# Designing a nanobody against a DUF1876 domain-containing protein

The target, a DUF1876 domain-containing protein: MIATEEWSVTIYIDEREDRTHAEARLHRQHQPEVRANGLARRNPQDSNVPRIGAELAASRALSQLAHQLLDDSIADVEQATGEPAYFHG

The starting nanobody, numbered sequentially along its chain: EVQLVESGGGLVQAGGSLRLSCAASGFTISTFGMYWYRQAPGKEREWVAAITLSGRILYADSVKGRFTISRDNSKNTVYLQMNSLKPEDTAVYYCNVKKWDLSGGLPEYWGQGTQVTVSS

This is the structural model for those sequences.
């Protein structure tokens, strides 16, 4: 049987007068937590549109998290092989 | 335009030290993983050290304990401090950035490198 593994991401949103901050936390079995942050600054011209700051900040945090995972994968492969890695999209 | 310019190489006696710099332009180094490689004549390019985007620092076994990778985000520059140099460290040293695109591709960005020569 192929083992299955469950990962979870929790996003914490902190709304302030001039900005929204999001922190994405990735939890994996037997591995340290990975954290990534996203920031959205308040635009005075957009002050009447609720929740745009939270969505943008969360999007940026999740994008950064994805980048960290890919970069860690590349680094781990190169450490194992000793050679530059090649990846296909 | 992404550019990487390595500097700080030179001729040094075994046991000596050098500090390499990699000045980056066209991107912000804190938003990507940054890597050092080296290539001796007639050999394949080999990985030396990395600072990943998540902040992990890794070294090839052959340089662990002697080399230190670091970065200064205010100068958009990555460093490789090389101590206790050996003739086997003689190579052209390159820095590289792992900028992936949305399709998962890794375009290659290489500079001209900087020569390090360690005399016995």
């Amino acid at each position: 049987m192929i083992a299955t593994e469950e990962w979870s991401v929790t996003i914490y949103i902190d709304e302030r007068e001039d900005r929204t901050h999001a922190e994405a936390r990735l939890h994996r079995q037997h591995q340290p937590e990975v954290r990534a942050n996203g920031l959205a600054r308040r635009n005075p011209q957009d002050s009447n549109v609720p929740r745009i700051g939270a969505e943008l900040a969360a999007s940026r945090a999740l994008s950064q998290l994805a980048h960290q995972l890919l970069d860690d994968s590349i680094a781990d492969v190169e450490q194992a092989t000793g050679e530059p890695a090649y990846f296909h999209g | 335009e992404v550019q990487l310019v390595e500097s700080g190489g030179g001729l040094v006696q075994a046991g000596g030290s050098l500090r390499l710099s990699c000045a980056a332009s066209g991107f912000t180094i804190s938003t990507f993983g940054m890597y050092w490689y080296r290539q001796a004549p007639g050999k394949e390019r080999e990985w030396v050290a990395a600072i990943t985007l998540s902040g992990r620092i890794l070294y090839a076994d052959s340089v662990k304990g002697r080399f230190t990778i670091s970065r200064d985000n205010s100068k958009n520059t990555v460093y490789l401090q090389m101590n206790s140099l050996k003739p086997e460290d003689t190579a052209v040293y390159y820095c590289n950035v792992k900028k992936w695109d949305l399709s998962g591709g890794l375009p290659e960005y290489w500079g001209q490198g900087t020569q390090v020569t360690v005399s016995s």

Every structure and binding change here is a computer prediction, not a measurement.

## T52H + E108H

The binder's T52, in CDR2, hydrogen-bonds to target D72, while its E108, in CDR3, grazes target Y86. Would T52H + E108H compromise the binder's hold?

Prediction: Yes, it likely would. No reliable binding mode emerges, and the loss cannot be assigned to either swap alone.

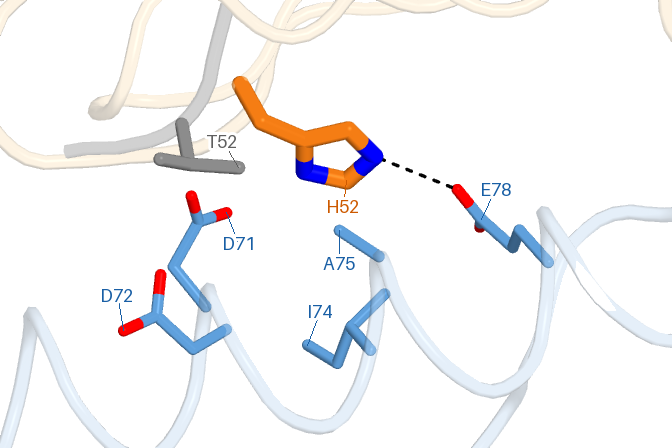
T52H near target D71, D72 and A75, with the old side chain gray, the new one orange and target residues blue. Each close-up shows one of several predicted models, with close polar atoms joined by dashes; the text goes by what most predictions agree on, which may be fewer bonds.

## R56Y

In CDR2, the binder's R56 forms salt bridges with target D72 and D76. If we make R56Y, do we lose affinity?

Prediction: Yes, affinity falls sharply. The model cannot place this variant with confidence, plausibly because neutral tyrosine leaves two acids without their positive partner.

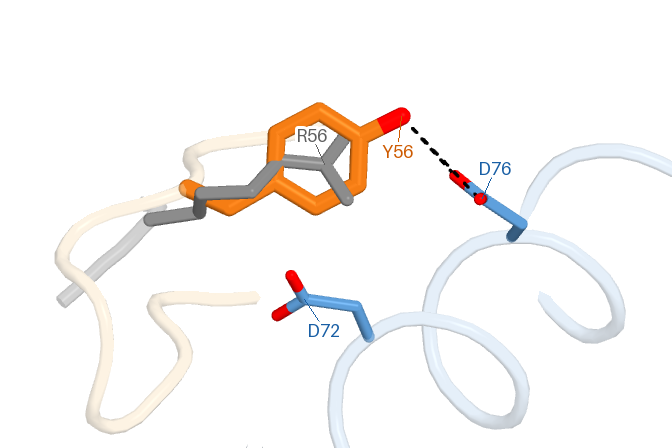
R56Y beside target D72 and D76.

## R56K

Lysine is another option for the arginine bridging target D72 and D76. Would R56K be a stronger or a weaker candidate?

Prediction: Weaker, it seems, though less drastically than R56Y. The binding mode is again uncertain. Charge probably helps, but lysine lacks arginine's reach and its broad, hydrogen-bonding tip.

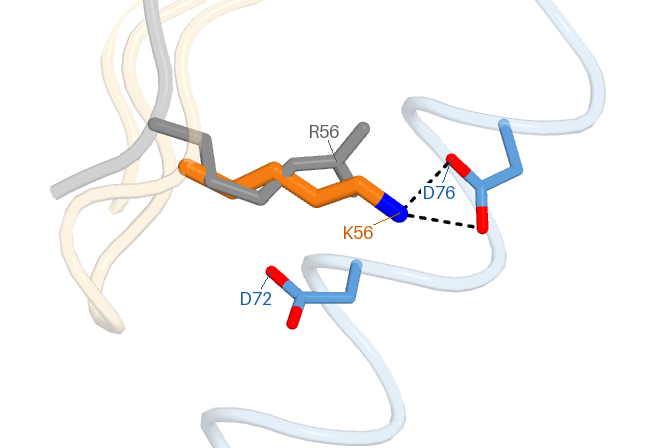
R56K beside target D72 and D76.

## K99R

The binder's K99, in CDR3, has no lasting contact with the target. With K99R, is binding tightened or loosened?

Prediction: Tightened, by the look of it. Arginine makes no lasting contact either, so the contacts do not explain the gain. K99R enters the working design.

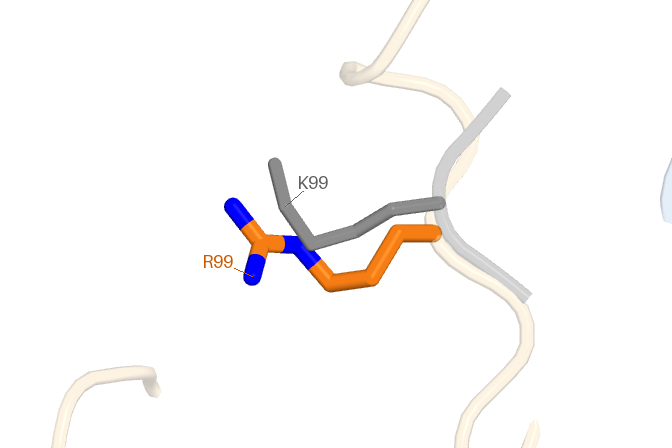
K99R, with no target residue close enough to draw.

## G33F

In CDR1, the binder's G33 just brushes target D71. Would G33F weaken the binder's grip?

Prediction: Yes, probably severely. No dependable complex is found. Glycine has no side chain, and a phenyl ring may simply not fit against the target helix.

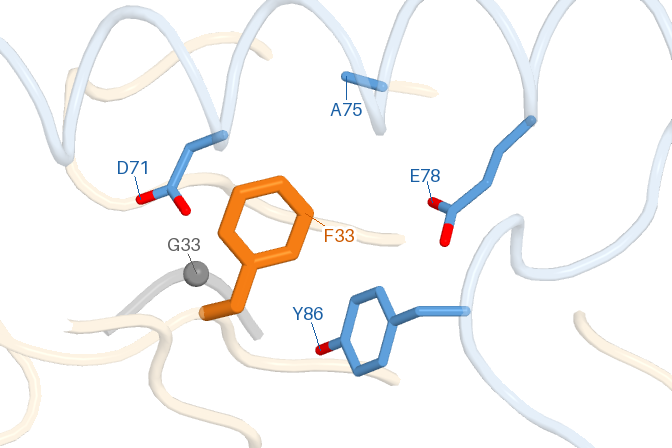
G33F near target D71, A75, E78 and Y86.

## S54K

The binder's S54, in CDR2, rests against target Q68 and hydrogen-bonds to D72. Does S54K cost us affinity?

Prediction: Yes, a great deal. The variant's placement is uncertain. Despite the nearby acid, a long lysine is probably a poor substitute for a short, well-placed hydroxyl.

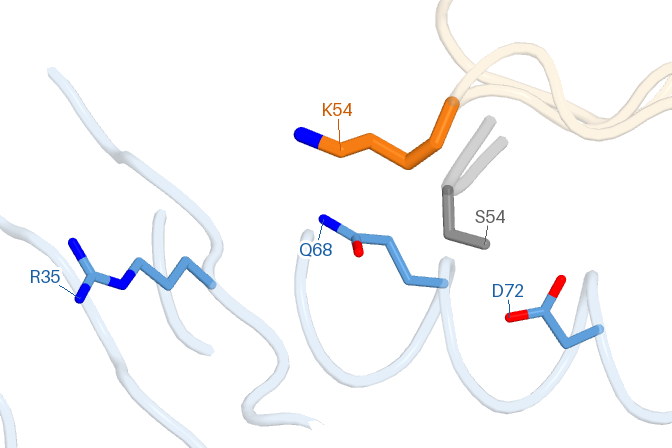
S54K near the target's R35, Q68 and D72.

## Y35L + T52H

The binder's Y35, in CDR1, hydrogen-bonds to the side chain and backbone of target D71 and lies against A75 and E78. Its T52 bonds to target D72. Is Y35L + T52H a stronger or a weaker candidate?

Prediction: Much weaker, it seems. No convincing arrangement appears. Leucine cannot supply tyrosine's hydrogen bonds and histidine may crowd D72, but their shares of the loss are unknown.

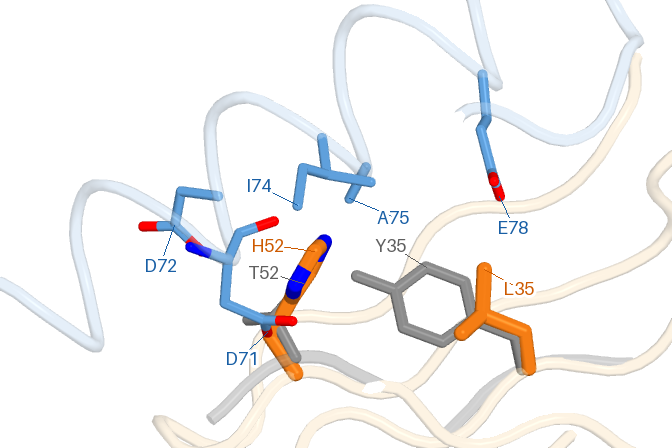
Y35L + T52H, laid onto the earlier design's pose, near target D71, D72, A75 and E78.

## T52N + S54Y

The binder's T52 and S54 both hydrogen-bond to target D72, and S54 also touches Q68. With T52N + S54Y, does binding tighten or loosen?

Prediction: It appears to loosen greatly, and the model settles on no clear complex. Replacing both small hydroxyl residues may disrupt the fit around D72, though either swap could be responsible.

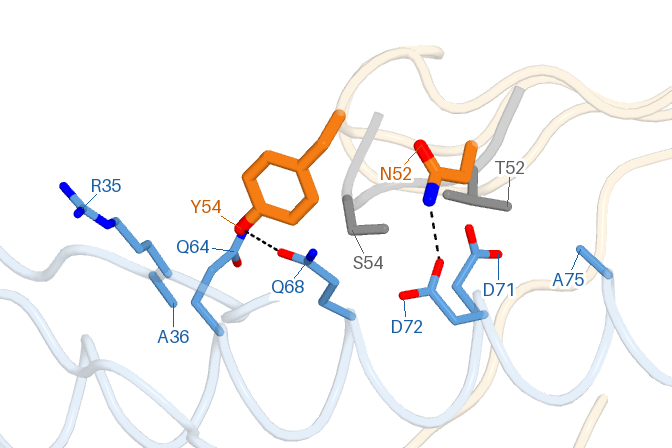
T52N + S54Y near target Q68, D71 and D72.

## G33Y

Tyrosine would bring a ring and a hydroxyl to the binder's G33, which only skims target D71. Would G33Y compromise the hold?

Prediction: Yes, likely by a wide margin. As with phenylalanine, there is no trustworthy binding mode, suggesting that a hydroxyl cannot make up for the bulk.

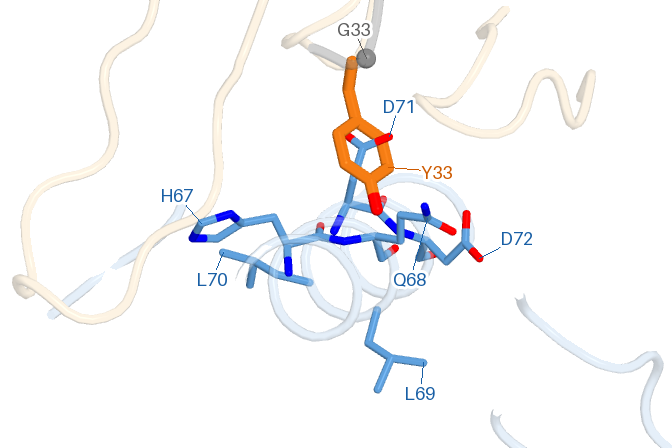
G33Y, laid onto the earlier design's pose, near target H67, Q68, D71 and D72.

## Y35R

The binder's Y35 hydrogen-bonds to target D71 and leans on A75 and E78. If we make Y35R, do we lose affinity?

Prediction: No, we gain it. Arginine keeps the bond to the D71 backbone and the contact with A75, and forms salt bridges with D71 and E78. The binder's W100 also comes to rest on D71. One positive group pairing with two acids probably explains the gain. Y35R joins K99R in the working design.

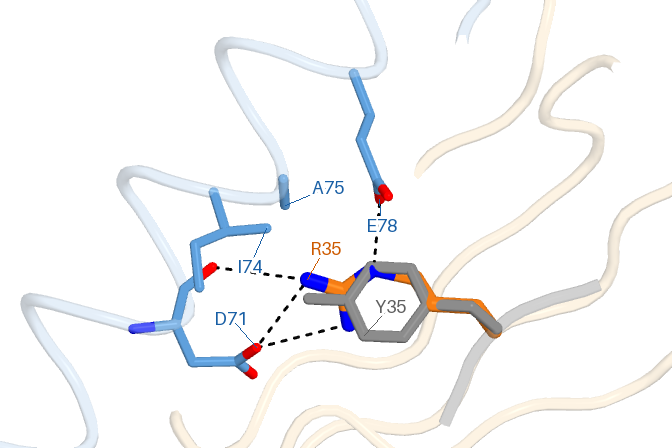
Y35R near target D71, I74, A75 and E78.

## G33K

The binder's G33 lies at the edge of target D71, and lysine carries the opposite charge to that acid. Would G33K make a stronger or a weaker candidate?

Prediction: Far weaker, it seems. Its position on the target is unresolved. Three large side chains have now fared alike here, pointing to limited room whatever the chemistry.

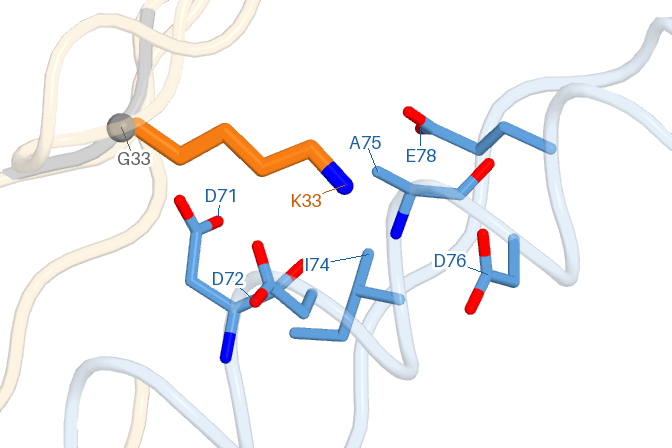
G33K, laid onto the earlier design's pose, near target D71, D72, D76 and E78.

## M34N + P107T

Neither the binder's M34, in CDR1, nor its P107, in CDR3, touches the target consistently. With M34N + P107T, is binding tightened or loosened?

Prediction: Tightened, apparently. The new residues also make no regular contact, but others shift. The binder's L58 meets target A75, and its Y59 and W100 gain backbone hydrogen bonds to target Q79 and H67, respectively. Meanwhile, binder R35 lets go of A75 and the D71 backbone, and R56 loses its bridge to D72.

The loops may be settling differently, though neither swap can be credited alone. Both enter the working design.

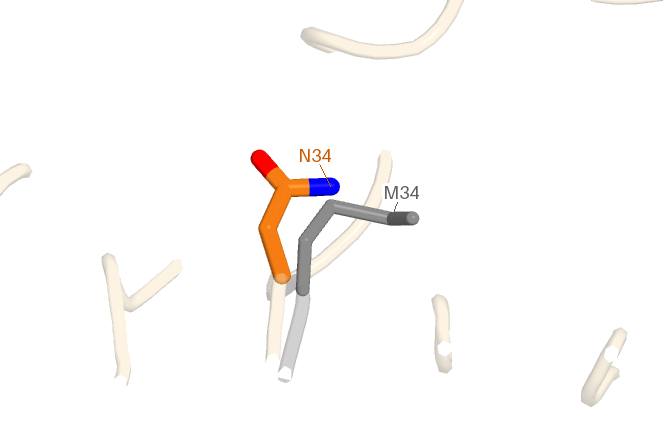
M34N, with no target residue close enough to draw.

## R35Y

The binder's R35 now bridges target D71 and E78. Would R35Y, restoring the original residue, compromise the hold?

Prediction: Yes, likely a lot. Tyrosine hydrogen-bonds to D71 and touches A75, but both salt bridges vanish, and binder E108 stops pressing on target Y86. This supports charge pairing as arginine's advantage.

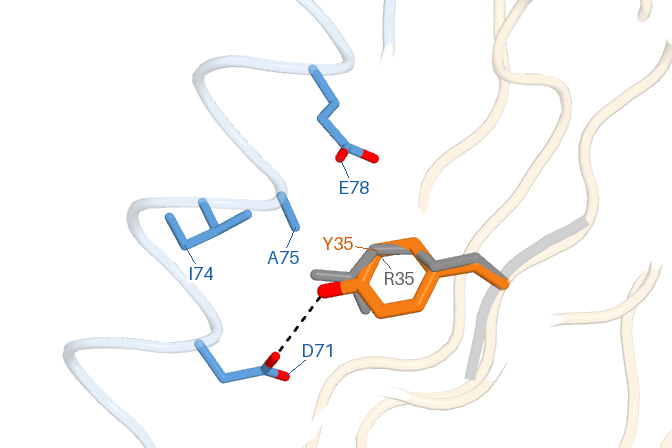
R35Y near target D71, I74, A75 and E78.

## T52N + K98L

The binder's T52 sits against target D72 and hydrogen-bonds to it. Its K98, in CDR3, now only lightly contacts target D71, E78 and Y86. Do we lose affinity with T52N + K98L?

Prediction: Yes, it drops steeply, and no firm binding mode remains. Asparagine may fit D72 poorly, or the loss of a positive charge near the acids may matter.

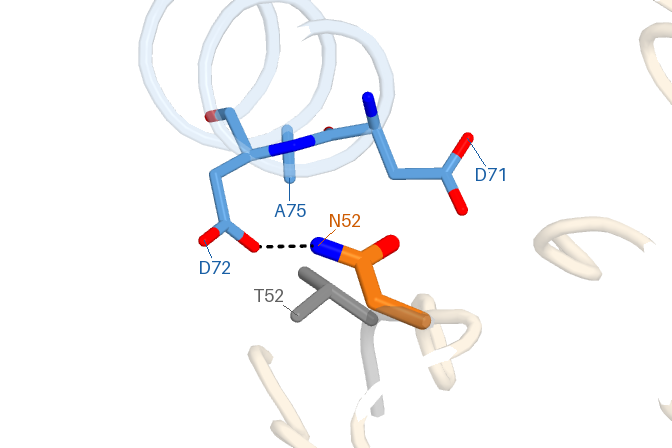
T52N near target D71, D72 and A75.

## L102R + G104W

In CDR3, the binder's L102 rests on target A66 and H67, and its G104 grazes target F87 and G89. Would L102R + G104W be a stronger or a weaker candidate?

Prediction: Neither; it seems about equivalent. R102 only brushes H67, and W104 finds no lasting partner. The binder's W100 trades contacts with target Y86 and F87 for ones with H67 and D71. This edge of the interface may be adaptable. The working design is unchanged.

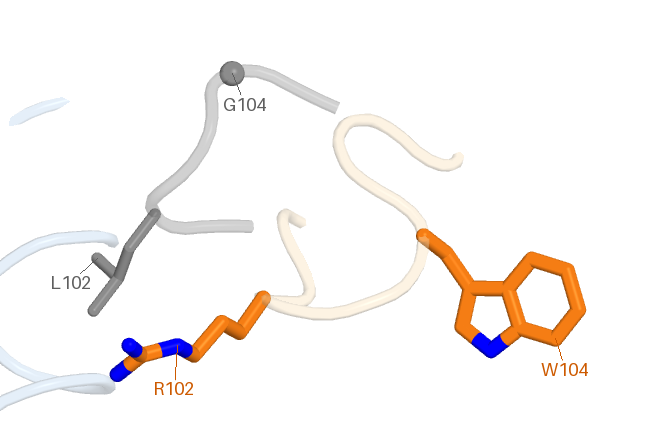
L102R + G104W, with the old binder laid onto the new pose and no target residue close enough to draw.

## R56P

The binder's R56 currently forms a salt bridge with target D76. With R56P, is binding tightened or loosened?

Prediction: Greatly loosened, by the look of it. Proline makes no sustained contact. Binder T52, Y59 and W100 lose contacts with target D72, Q79 and Y86, respectively, while R35, R45 and K98 gain ones with target D71, P84 and I74. The missing charge is a likely cause, as with tyrosine, and proline may also distort CDR2.

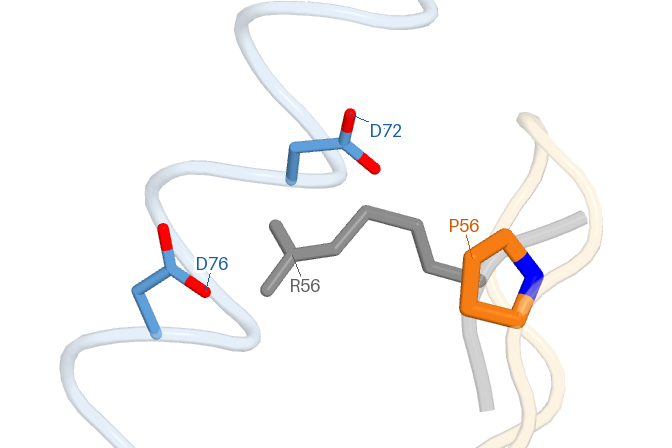
R56P beside target D72 and D76.

## G33S + S54T

The binder's G33 brushes target D71, while its S54 touches target Q68 and bonds to D72. Would G33S + S54T compromise the hold?

Prediction: Unlikely; the hold probably stays about the same. S33 hydrogen-bonds to D71. T54 keeps serine's contacts and also nestles against target V34 and D72. Elsewhere, gains and losses are mixed: binder R56 regains its bridge to D72, but W100 loses its backbone bond to H67. Small side chains appear to fit where large ones do not. Neither swap is carried forward.

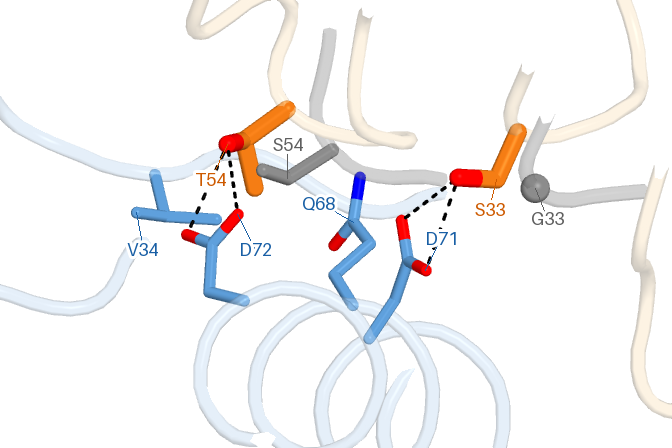
G33S + S54T near target V34, Q68, D71 and D72.

## What this target wants from a binder

The best design carries M34N + Y35R + K99R + P107T. It is predicted to bind far better than the starting nanobody, with a confidently modelled interface.

Its sequence: EVQLVESGGGLVQAGGSLRLSCAASGFTISTFGNRWYRQAPGKEREWVAAITLSGRILYADSVKGRFTISRDNSKNTVYLQMNSLKPEDTAVYYCNVKRWDLSGGLTEYWGQGTQVTVSS

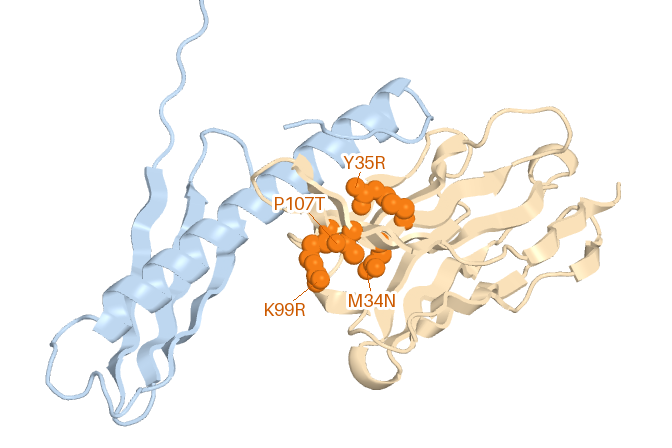
The final complex, with the target pale blue, the binder pale orange and side chains that differ from the start as orange spheres.

Above all, the predictions favor positive charge placed against the target's acidic helix. Binder position 35 wants arginine to bridge D71 and E78, and position 56 wants arginine to meet D76. Even lysine falls short at 56.

Small residues are favored nearby: glycine or serine at binder position 33, beside target D71, and serine or threonine at 54, bonding to D72. T52 also bonds to D72 and is best kept, although it is only ever replaced alongside another swap.

Aromatic and nonpolar binder residues surround these polar contacts. Y37 and W47 lie against target E78, L53 against H67, Q68 and D71, and L58 against A75 and Q79. W100 covers target L70, I74, Y86 and F87. These roles come from the modelled structure and are not tested by swaps. N34, R99 and T107 are worth retaining, though any benefit appears indirect.

The predictions argue against bulk at binder positions 33 and 54, against giving up either interface arginine, and against adding lysine merely because an acid is near.